The surface our binder covers has a helical side, where small and hydrophobic side chains lie among charged ones, and a neighbouring stretch of strand and loop. It belongs to an NYN domain-containing protein from Methanobacterium.

Here is the target: MQECVMIFIDGANLFHGCNNYKKGYKLDLLKLRDELTAGRKLVDVHHYGAIPAKSSERFAGQKRFLDMLRYNGFKVSAIPLKTHRVTVKCEYCGMENQTTEQVEKGVDIALATDLISFAMDNQYDTAIIVSGDYDYFRAIEEVQRRGKRVEIAYFLNEGISEEFIQFADKFVSLNSIADKISKE

And here is the starting design, a three-helix minibinder: SEEDRERLGNILYQMVVDNKEKYKKRGDLEDIIADLLPFYKKKLSPEAYQEYVQLFRKVLELAEK

Here is the predicted structure of the unmutated complex.
Amino acid sequence: MQECVMIFIDGANLFHGCNNYKKGYKLDLLKLRDELTAGRKLVDVHHYGAIPAKSSERFAGQKRFLDMLRYNGFKVSAIPLKTHRVTVKCEYCGMENQTTEQVEKGVDIALATDLISFAMDNQYDTAIIVSGDYDYFRAIEEVQRRGKRVEIAYFLNEGISEEFIQFADKFVSLNSIADKISKE
Amino acid sequence: SEEDRERLGNILYQMVVDNKEKYKKRGDLEDIIADLLPFYKKKLSPEAYQEYVQLFRKVLELAEK
């Protein structure tokens, strides 16, 4: 019986981690996927990130990047950035709200929801979370309580606390493999 | 199950409470959920989608305190 792993990537958190690690460092997500899988059975690799408005100069590049991930088998969750004062009413929950900020919100909720839901459905033995965000602590606790292993992969520098590293069943320092997973 | 939905809702709510600088008020959370629901409607089966809808309602109920 081979260990089944599922990878969860917090795209924006990782992007900031790369910039903090080394100015101009470009990480190849396909190489990262393969390195973290480490020869185990990969069930799915999920990428959670924001996508700017279609009017943004960044839209075409970001869409091309996300489409490349989709082409290579990544399950992409692209969460829109909000920049307008617009009242949005959800027909399914009755929610109504205004927002005026262009902020990445909801990625951590989407990732955590899927992480726990897939654990409840026994879709993996091991979750690999690519993020240094301590806010996932409660979700990790629940996954572990359900008998799943949780590995964390991130940069050691200013982006991750020692407590968060020690909480994981395994930690993979991206610093130590940065040359292997670099774009060329 | 309904028991699992309750537990998951509480966990997500506690994530929000722990990071209140990011989710300052109920309106911020409602806006985020409104963005997520259309995405999940495309991604999930109708039955799974309804489970997520009920889950997010629980999170909003907890946030009303």
């Amino acid at each position: 019986m081979q260990e089944c792993v599922m990878i969860f990537i917090d795209g924006a958190n990782l992007f900031h981690g790369c910039n903090n690690y080394k100015k101009g460092y470009k990480l190849d997500l396909l190489k990262l996927r393969d390195e973290l899988t480490a020869g185990r059975k990969l069930v799915d690799v999920h990428h959670y990130g924001a996508i700017p408005a279609k009017s943004s100069e960044r839209f075409a590049g970001q869409k091309r990047f996300l489409d490349m991930l989709r082409y290579n088998g990544f399950k992409v969750s692209a969460i829109p950035l909000k920049t307008h004062r617009v009242t949005v009413k959800c027909e399914y929950c009755g929610m109504e709200n205004q927002t005026t900020e262009q902020v990445e919100k909801g990625v951590d909720i989407a990732l955590a929801t899927d992480l726990i839901s897939f654990a409840m459905d026994n879709q993996y033995d091991t979750a690999i979370i690519v993020s240094g965000d301590y806010d996932y602590f409660r979700a990790i606790e629940e996954v572990q309580r359900r008998g799943k292993r949780v590995e964390i992969a991130y940069f050691l520098n200013e982006g991750i606390s020692e407590e968060f590293i020690q909480f994981a069943d395994k930690f993979v320092s991206l610093n130590s493999i940065a040359d292997k997973i670099s774009k060329e | 199950s309904e028991e699992d939905r309750e537990r998951l809702g509480n966990i997500l709510y506690q994530m929000v409470v722990d990071n209140k600088e990011k989710y300052k008020k109920r309106g911020d959370l409602e806006d985020i959920i409104a963005d997520l629901l259309p995405f999940y409607k495309k991604k999930l089966s109708p039955e799974a989608y309804q489970e997520y809808v009920q889950l997010f309602r629980k999170v909003l109920e907890l946030a009303e305190k």

Every structure and binding effect we discuss, however plausible, is computed rather than measured. Each candidate mutates the current lead, which at first is the starting design.

## Candidate 1: Gln14→Trp + Tyr23→Met

It seems from the prediction that this variant binds less strongly than the starting design. Trp14 rests on target Arg138, as the glutamine did. Binder Tyr23 had hydrogen-bonded to target Asp108 and touched Ile109, whereas methionine finds no lasting partner. The whole binder also shifts, and we cannot separate the two mutations' effects.

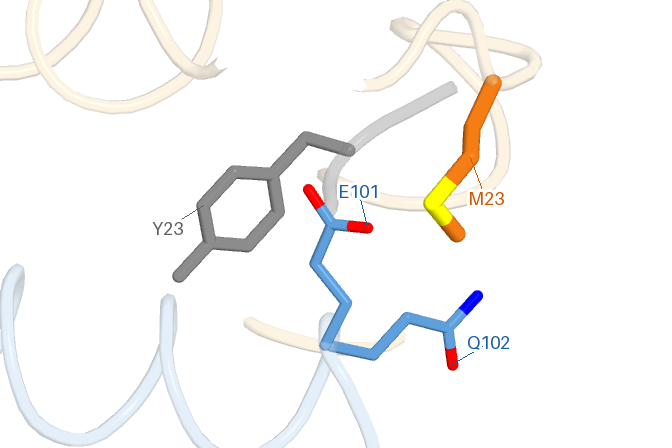
Tyr23→Met near target Glu101 and Gln102, with the old binder overlaid on the new pose, the old side chain gray, the new one orange and target residues blue. The close-ups each come from a single predicted structure, whose polar contacts are dashed; only those that persist from model to model count as bonds in the text.

## Candidate 2: Ile33→Val

For the Ile33→Val variant, predicted affinity holds steady. Neither side chain on the second helix keeps contact with the target, which probably explains why losing a methyl group matters little.

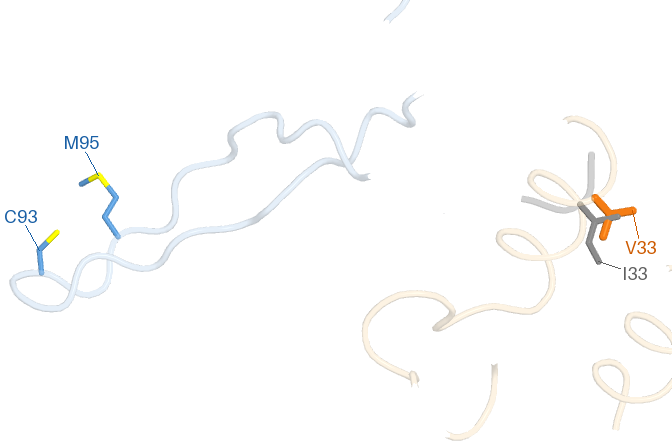
Ile33→Val with target Cys93 and Met95.

## Candidate 3: Arg7→Ala + Tyr23→Met

Think of this pair as a predicted downgrade. On the first helix, Arg7 formed a salt bridge with target Glu142, despite lying near the positive Arg145 and Arg146. Alanine reaches none of them. Met23 touches target Lys105 in place of Asp108 and Ile109, and binder Lys22 and Asp28 lose their salt bridges. Either mutation could be responsible.

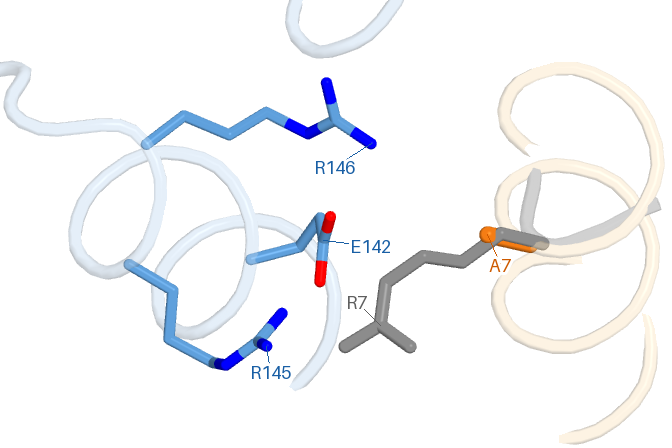
Arg7→Ala with target Glu142, Arg145 and Arg146.

## Candidate 4: Glu30→Arg

Glu30→Arg is neutral for computed binding. The charge reverses, but this second-helix position has no stable target partner before or after, so presumably there is little to disturb.

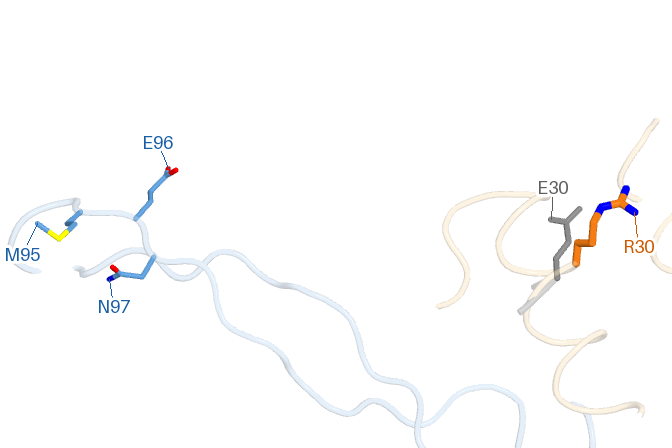
Glu30→Arg with target Met95, Glu96 and Asn97.

## Candidate 5: Leu12→Tyr + Tyr23→Arg

Versus the current lead, this variant is predicted to be much the weaker binder. Leu12 sat against target Ala112 and Thr113, where a tyrosine may be too bulky, and arginine replaces the ring beside target Ile109. The binder can no longer be placed reliably, so any explanation is tentative.

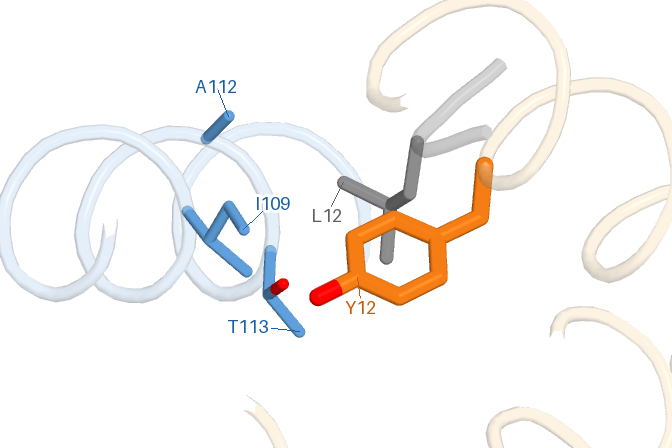
Leu12→Tyr with target Ile109, Ala112 and Thr113.

## Candidate 6: Tyr23→Leu + Tyr40→Met

This variant seems, in the prediction, to bind far less strongly. Binder Tyr40 hydrogen-bonded to target Asp114 and the backbone of Ala110, while Tyr23 bonded to target Asp108. Both replacements lack the ring and its hydroxyl. With no trustworthy pose, we cannot tell which loss matters.

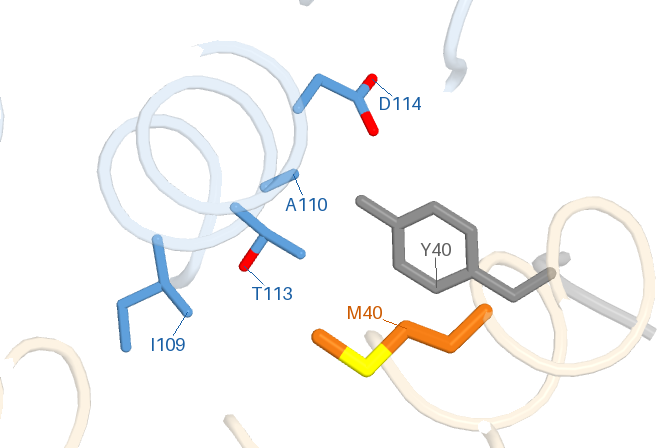
Tyr40→Met with target Ile109, Ala110, Thr113 and Asp114.

## Candidate 7: Tyr23→Pro

For Tyr23→Pro, computed affinity is essentially unchanged. Yet proline gives up the loop's tyrosine contacts with target Asp108 and Ile109, and binder Lys22 loses its bridge to Asp108. Those contacts appear dispensable. That casts suspicion on the partner mutations in the earlier pairs, although proline may suit this loop in a way other replacements do not.

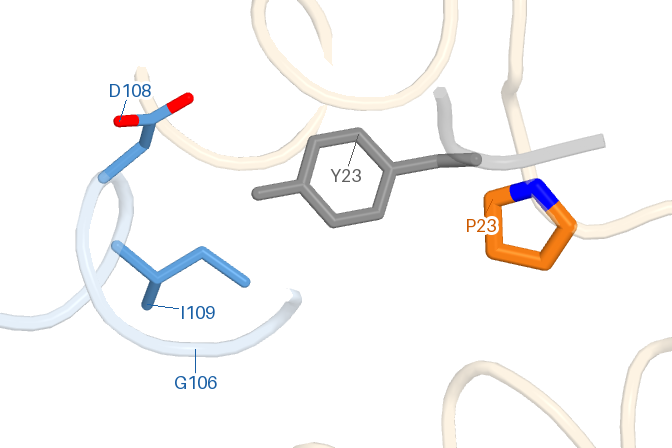
Tyr23→Pro with target Gly106, Asp108 and Ile109.

## Candidate 8: Phe39→Ile

Think of Phe39→Ile as a large upgrade to predicted binding. From the second helix, phenylalanine touched only target Ser77, while isoleucine touches both Ser77 and Ile79. A compact, branched side chain probably fits this strand better than a flat ring. Elsewhere, binder Lys22 gains a salt bridge to target Glu104, and binder Lys43 a hydrogen bond to target His46. This becomes the current lead.

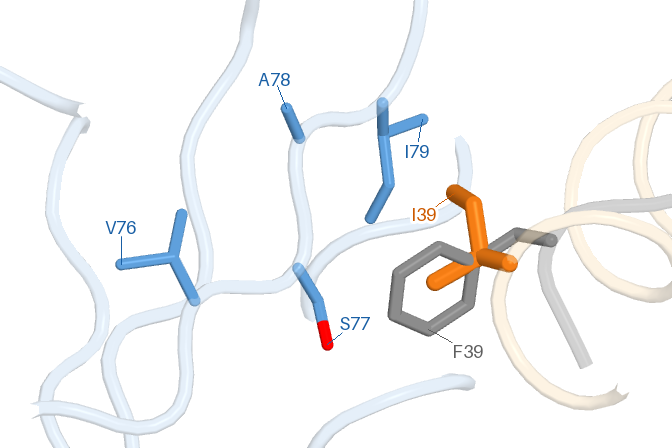
Phe39→Ile with target Val76, Ser77, Ala78 and Ile79.

## Candidate 9: Arg26→Gln

Arg26→Gln is predicted to be neutral for binding. Neither residue engages the target from this spot early in the second helix, so the positive charge appears unnecessary. We keep the current lead.

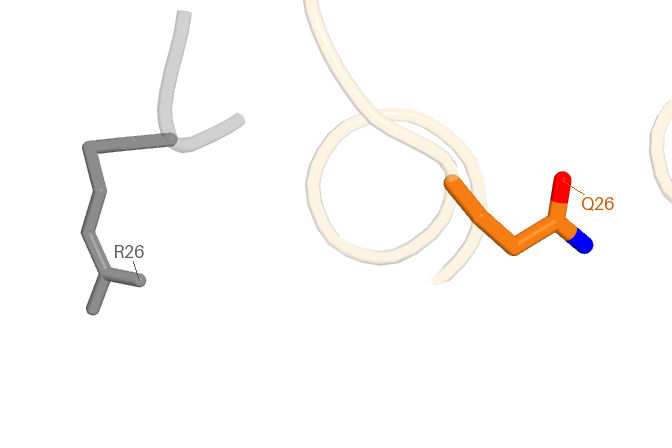
Arg26→Gln, with the old binder overlaid on the new pose and no target residue near enough to draw.

## Candidate 10: Lys25→Asp + Tyr52→Phe

Against the current lead, this variant is expected to be the weaker binder. Loop position 25 makes no lasting contact either way. On the third helix, Phe52 still touches target Thr113 but loses tyrosine's contact with Ser117 and hydrogen bond to Asp114. The missing hydroxyl is a plausible cause, though the charge reversal could also contribute.

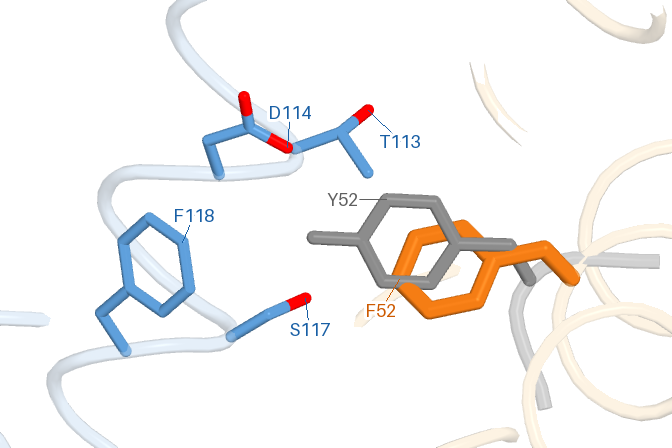
Tyr52→Phe with target Thr113, Asp114, Ser117 and Phe118.

## Candidate 11: Asp18→Glu

It seems that Asp18→Glu leaves modelled binding about as strong as before. Both acids lie against target Arg138 and form a salt bridge with it. That flexible partner can presumably accommodate the extra methylene.

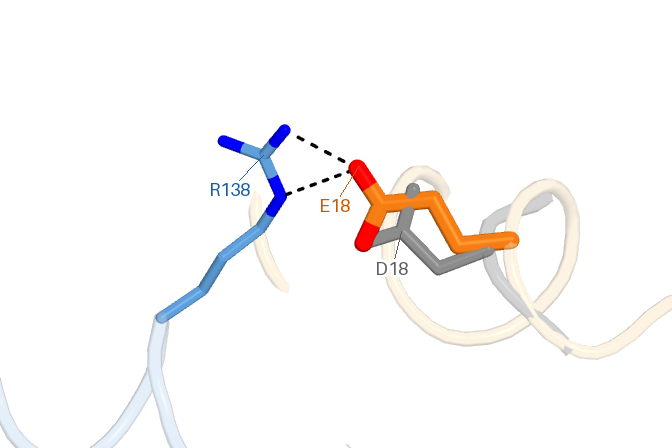
Asp18→Glu with target Arg138.

## Candidate 12: Met15→Glu + Val16→Tyr

For this variant, predicted affinity declines sharply. On the first helix, Met15 nestled against target Asp108 and Ala112. Glutamate loses that packing and brings a negative charge close to Asp108. Val16 only grazed target Ile109, and tyrosine makes no lasting contact. Repulsion is a likely explanation, but the mutations are not tested apart.

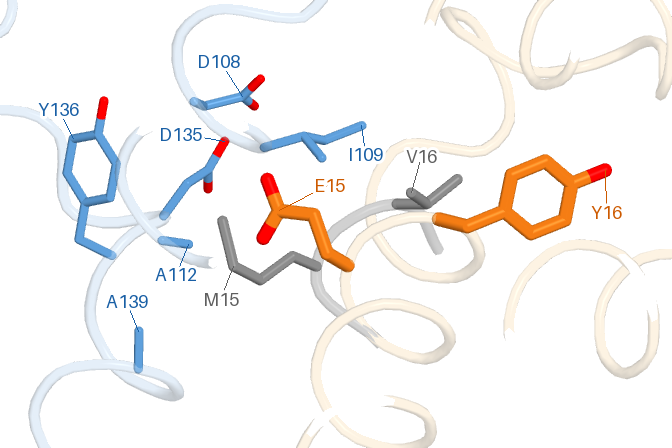
Met15→Glu + Val16→Tyr with target Asp108, Ile109, Ala112, Asp135, Tyr136 and Ala139.

## Candidate 13: Tyr40→Arg

Think of Tyr40→Arg as a major downgrade to computed binding. Arginine gains a salt bridge to target Asp114 and a hydrogen bond to Ser77, but gives up tyrosine's packing against Ala110 and Asp114 and its bond to the Ala110 backbone. Binder Ile39 also loses touch with Ser77. The site may prefer an uncharged ring, which would fit the earlier pair containing methionine here.

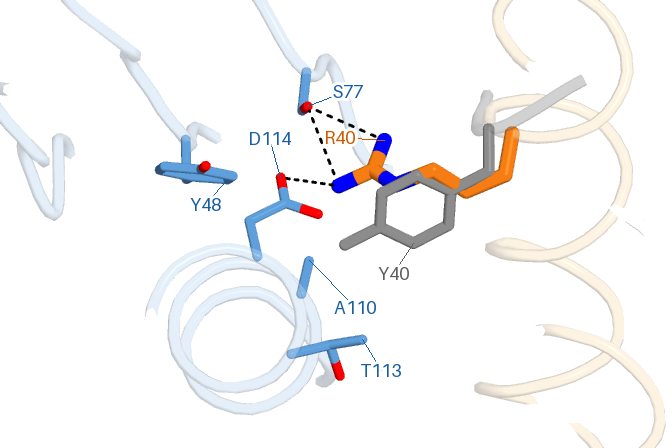
Tyr40→Arg with target Tyr48, Ser77, Ala110, Thr113 and Asp114.

## Candidate 14: Ile32→Val + Lys43→Gln

This pair is favorable for predicted binding. Val32 touches target Lys105 and Gly106, where isoleucine touched just Lys105. Gln43 trades lysine's salt bridge to target Asp114 and hydrogen bonds to His46 and Ser77 for a bond to the Val76 backbone. Binder Tyr40 loses its Asp114 contacts too, so the contacts do not readily explain the gain, and neither mutation can claim it alone. Both are carried into the new lead.

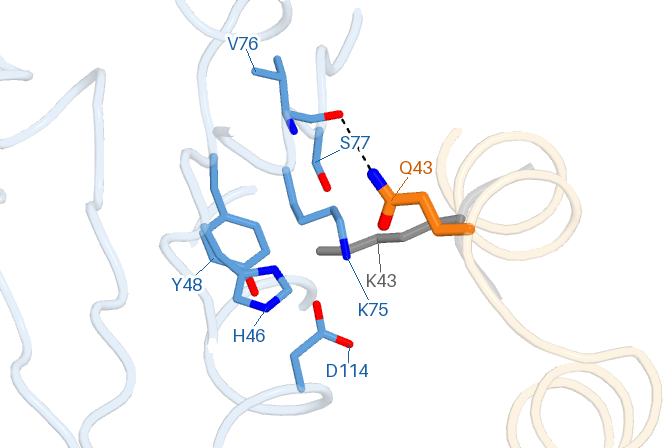
Lys43→Gln with target His46, Tyr48, Lys75, Val76, Ser77 and Asp114.

## Candidate 15: Tyr52→Arg + Glu64→Gln

Versus the current lead, this variant is predicted to be an equally good binder. Arg52 still touches target Thr113 and replaces the hydrogen bond to Asp114 with a salt bridge. Position 64 stays out of contact. Alongside the phenylalanine result, this suggests that binder position 52 benefits from a polar link to Asp114. The lead stays as it is.

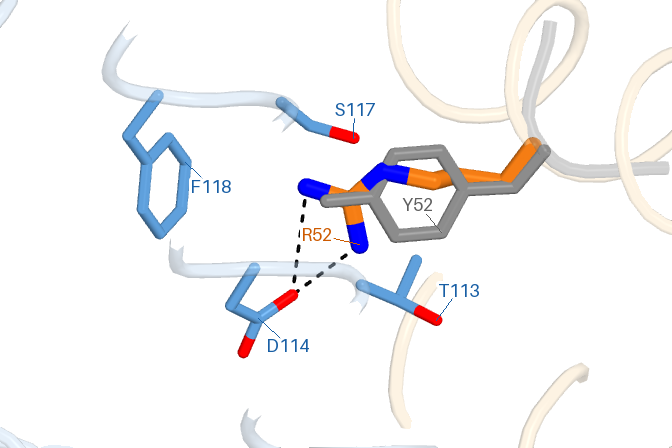
Tyr52→Arg with target Thr113, Asp114, Ser117 and Phe118.

## Candidate 16: Asp31→Glu

The Asp31→Glu variant seems to bind about as strongly in the prediction. Aspartate hardly reached target Lys82, while the longer glutamate forms a salt bridge with it. The lead already pairs binder Asp35 with that lysine, so a second acid may add little. We leave it behind.

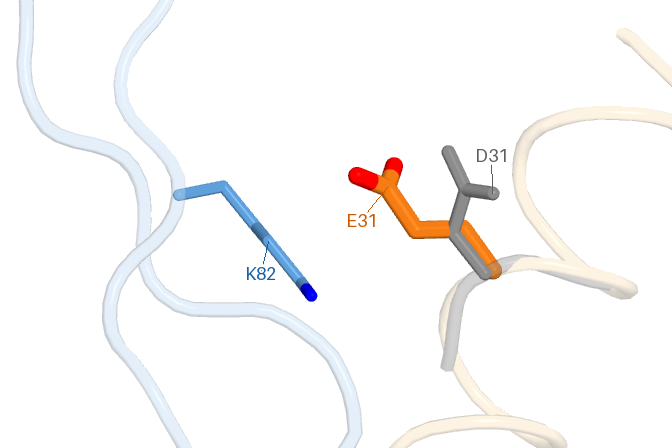
Asp31→Glu with target Lys82.

## Candidate 17: Ile39→Phe + Gln43→Lys

For this variant, computed affinity falls steeply. Both positions revert to their starting residues. Phe39 touches target Val76 and Ser77 but loses Ile79, and Lys43 exchanges the Val76 backbone bond for a salt bridge to target Asp114. Since Phe39→Ile helped so much alone, the returning ring probably accounts for much of the loss.

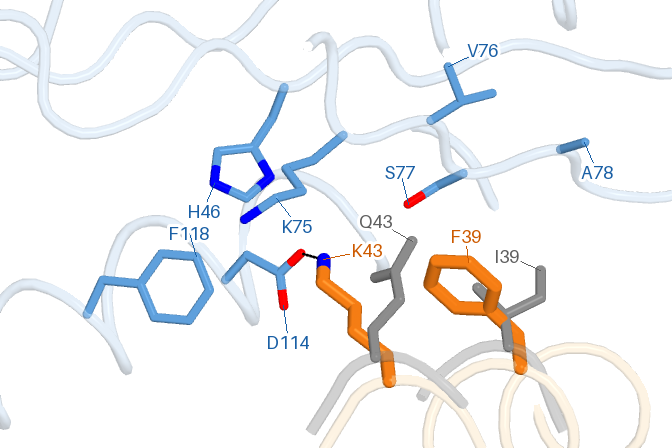
Ile39→Phe + Gln43→Lys with target His46, Val76, Ser77, Ala78 and Asp114.

## Candidate 18: Asp35→Tyr

Think of Asp35→Tyr as a large predicted downgrade. On the second helix, aspartate touched target Pro80 and formed a salt bridge with Lys82. Tyrosine lies against Ile79 and Pro80 but leaves that bridge broken. The lost charge pairing, the added bulk or both may be the cause.

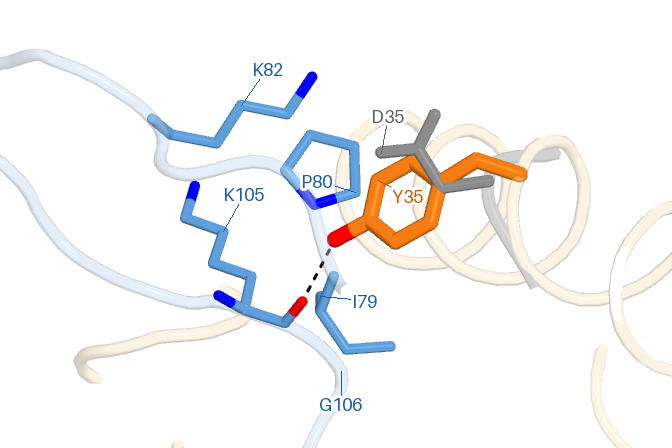
Asp35→Tyr with target Ile79, Pro80, Lys82, Lys105 and Gly106.

## What this target wants

Candidate 14 is our best design, carrying Ile32→Val + Phe39→Ile + Lys43→Gln. Its interface is confidently modelled, and it is predicted to bind far better than the start.

Here is its sequence: SEEDRERLGNILYQMVVDNKEKYKKRGDLEDVIADLLPIYKKQLSPEAYQEYVQLFRKVLELAEK

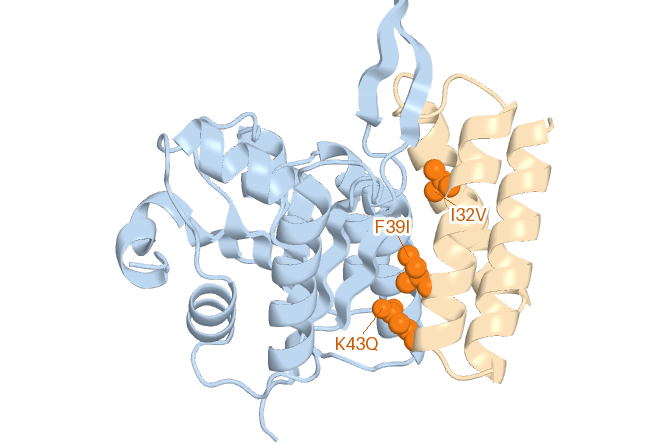
The final complex, with the target pale blue, the binder pale orange and the side chains that differ from the start as orange spheres.

The clearest preferences lie on the binder's second helix. The predictions favor a branched hydrophobic residue at 39 against target Ser77 and Ile79, tyrosine at 40 beside target Ala110, and an acid at 35 facing target Lys82. They also favor valine at 32 and glutamine at 43 as a pair.

Evidence on the other helices comes mostly from paired mutations and is less certain. It favors leucine at 12 and methionine at 15 over target Ala112, arginine at 7 opposite target Glu142, and a side chain at 52 that can bond to target Asp114. Binder Leu8 and Ile11 cover target Ile116 but remain untested. Either acid serves at 18, and positions 23, 26, 30, 31 and 33 each tolerate at least one change.

The predictions argue against phenylalanine at 39, tyrosine at 35 and arginine at 40, and more tentatively against bulk at 12 or an acid at 15. They also warn against trusting a new salt bridge in itself, since on this surface the fit of the side chain appears to matter at least as much.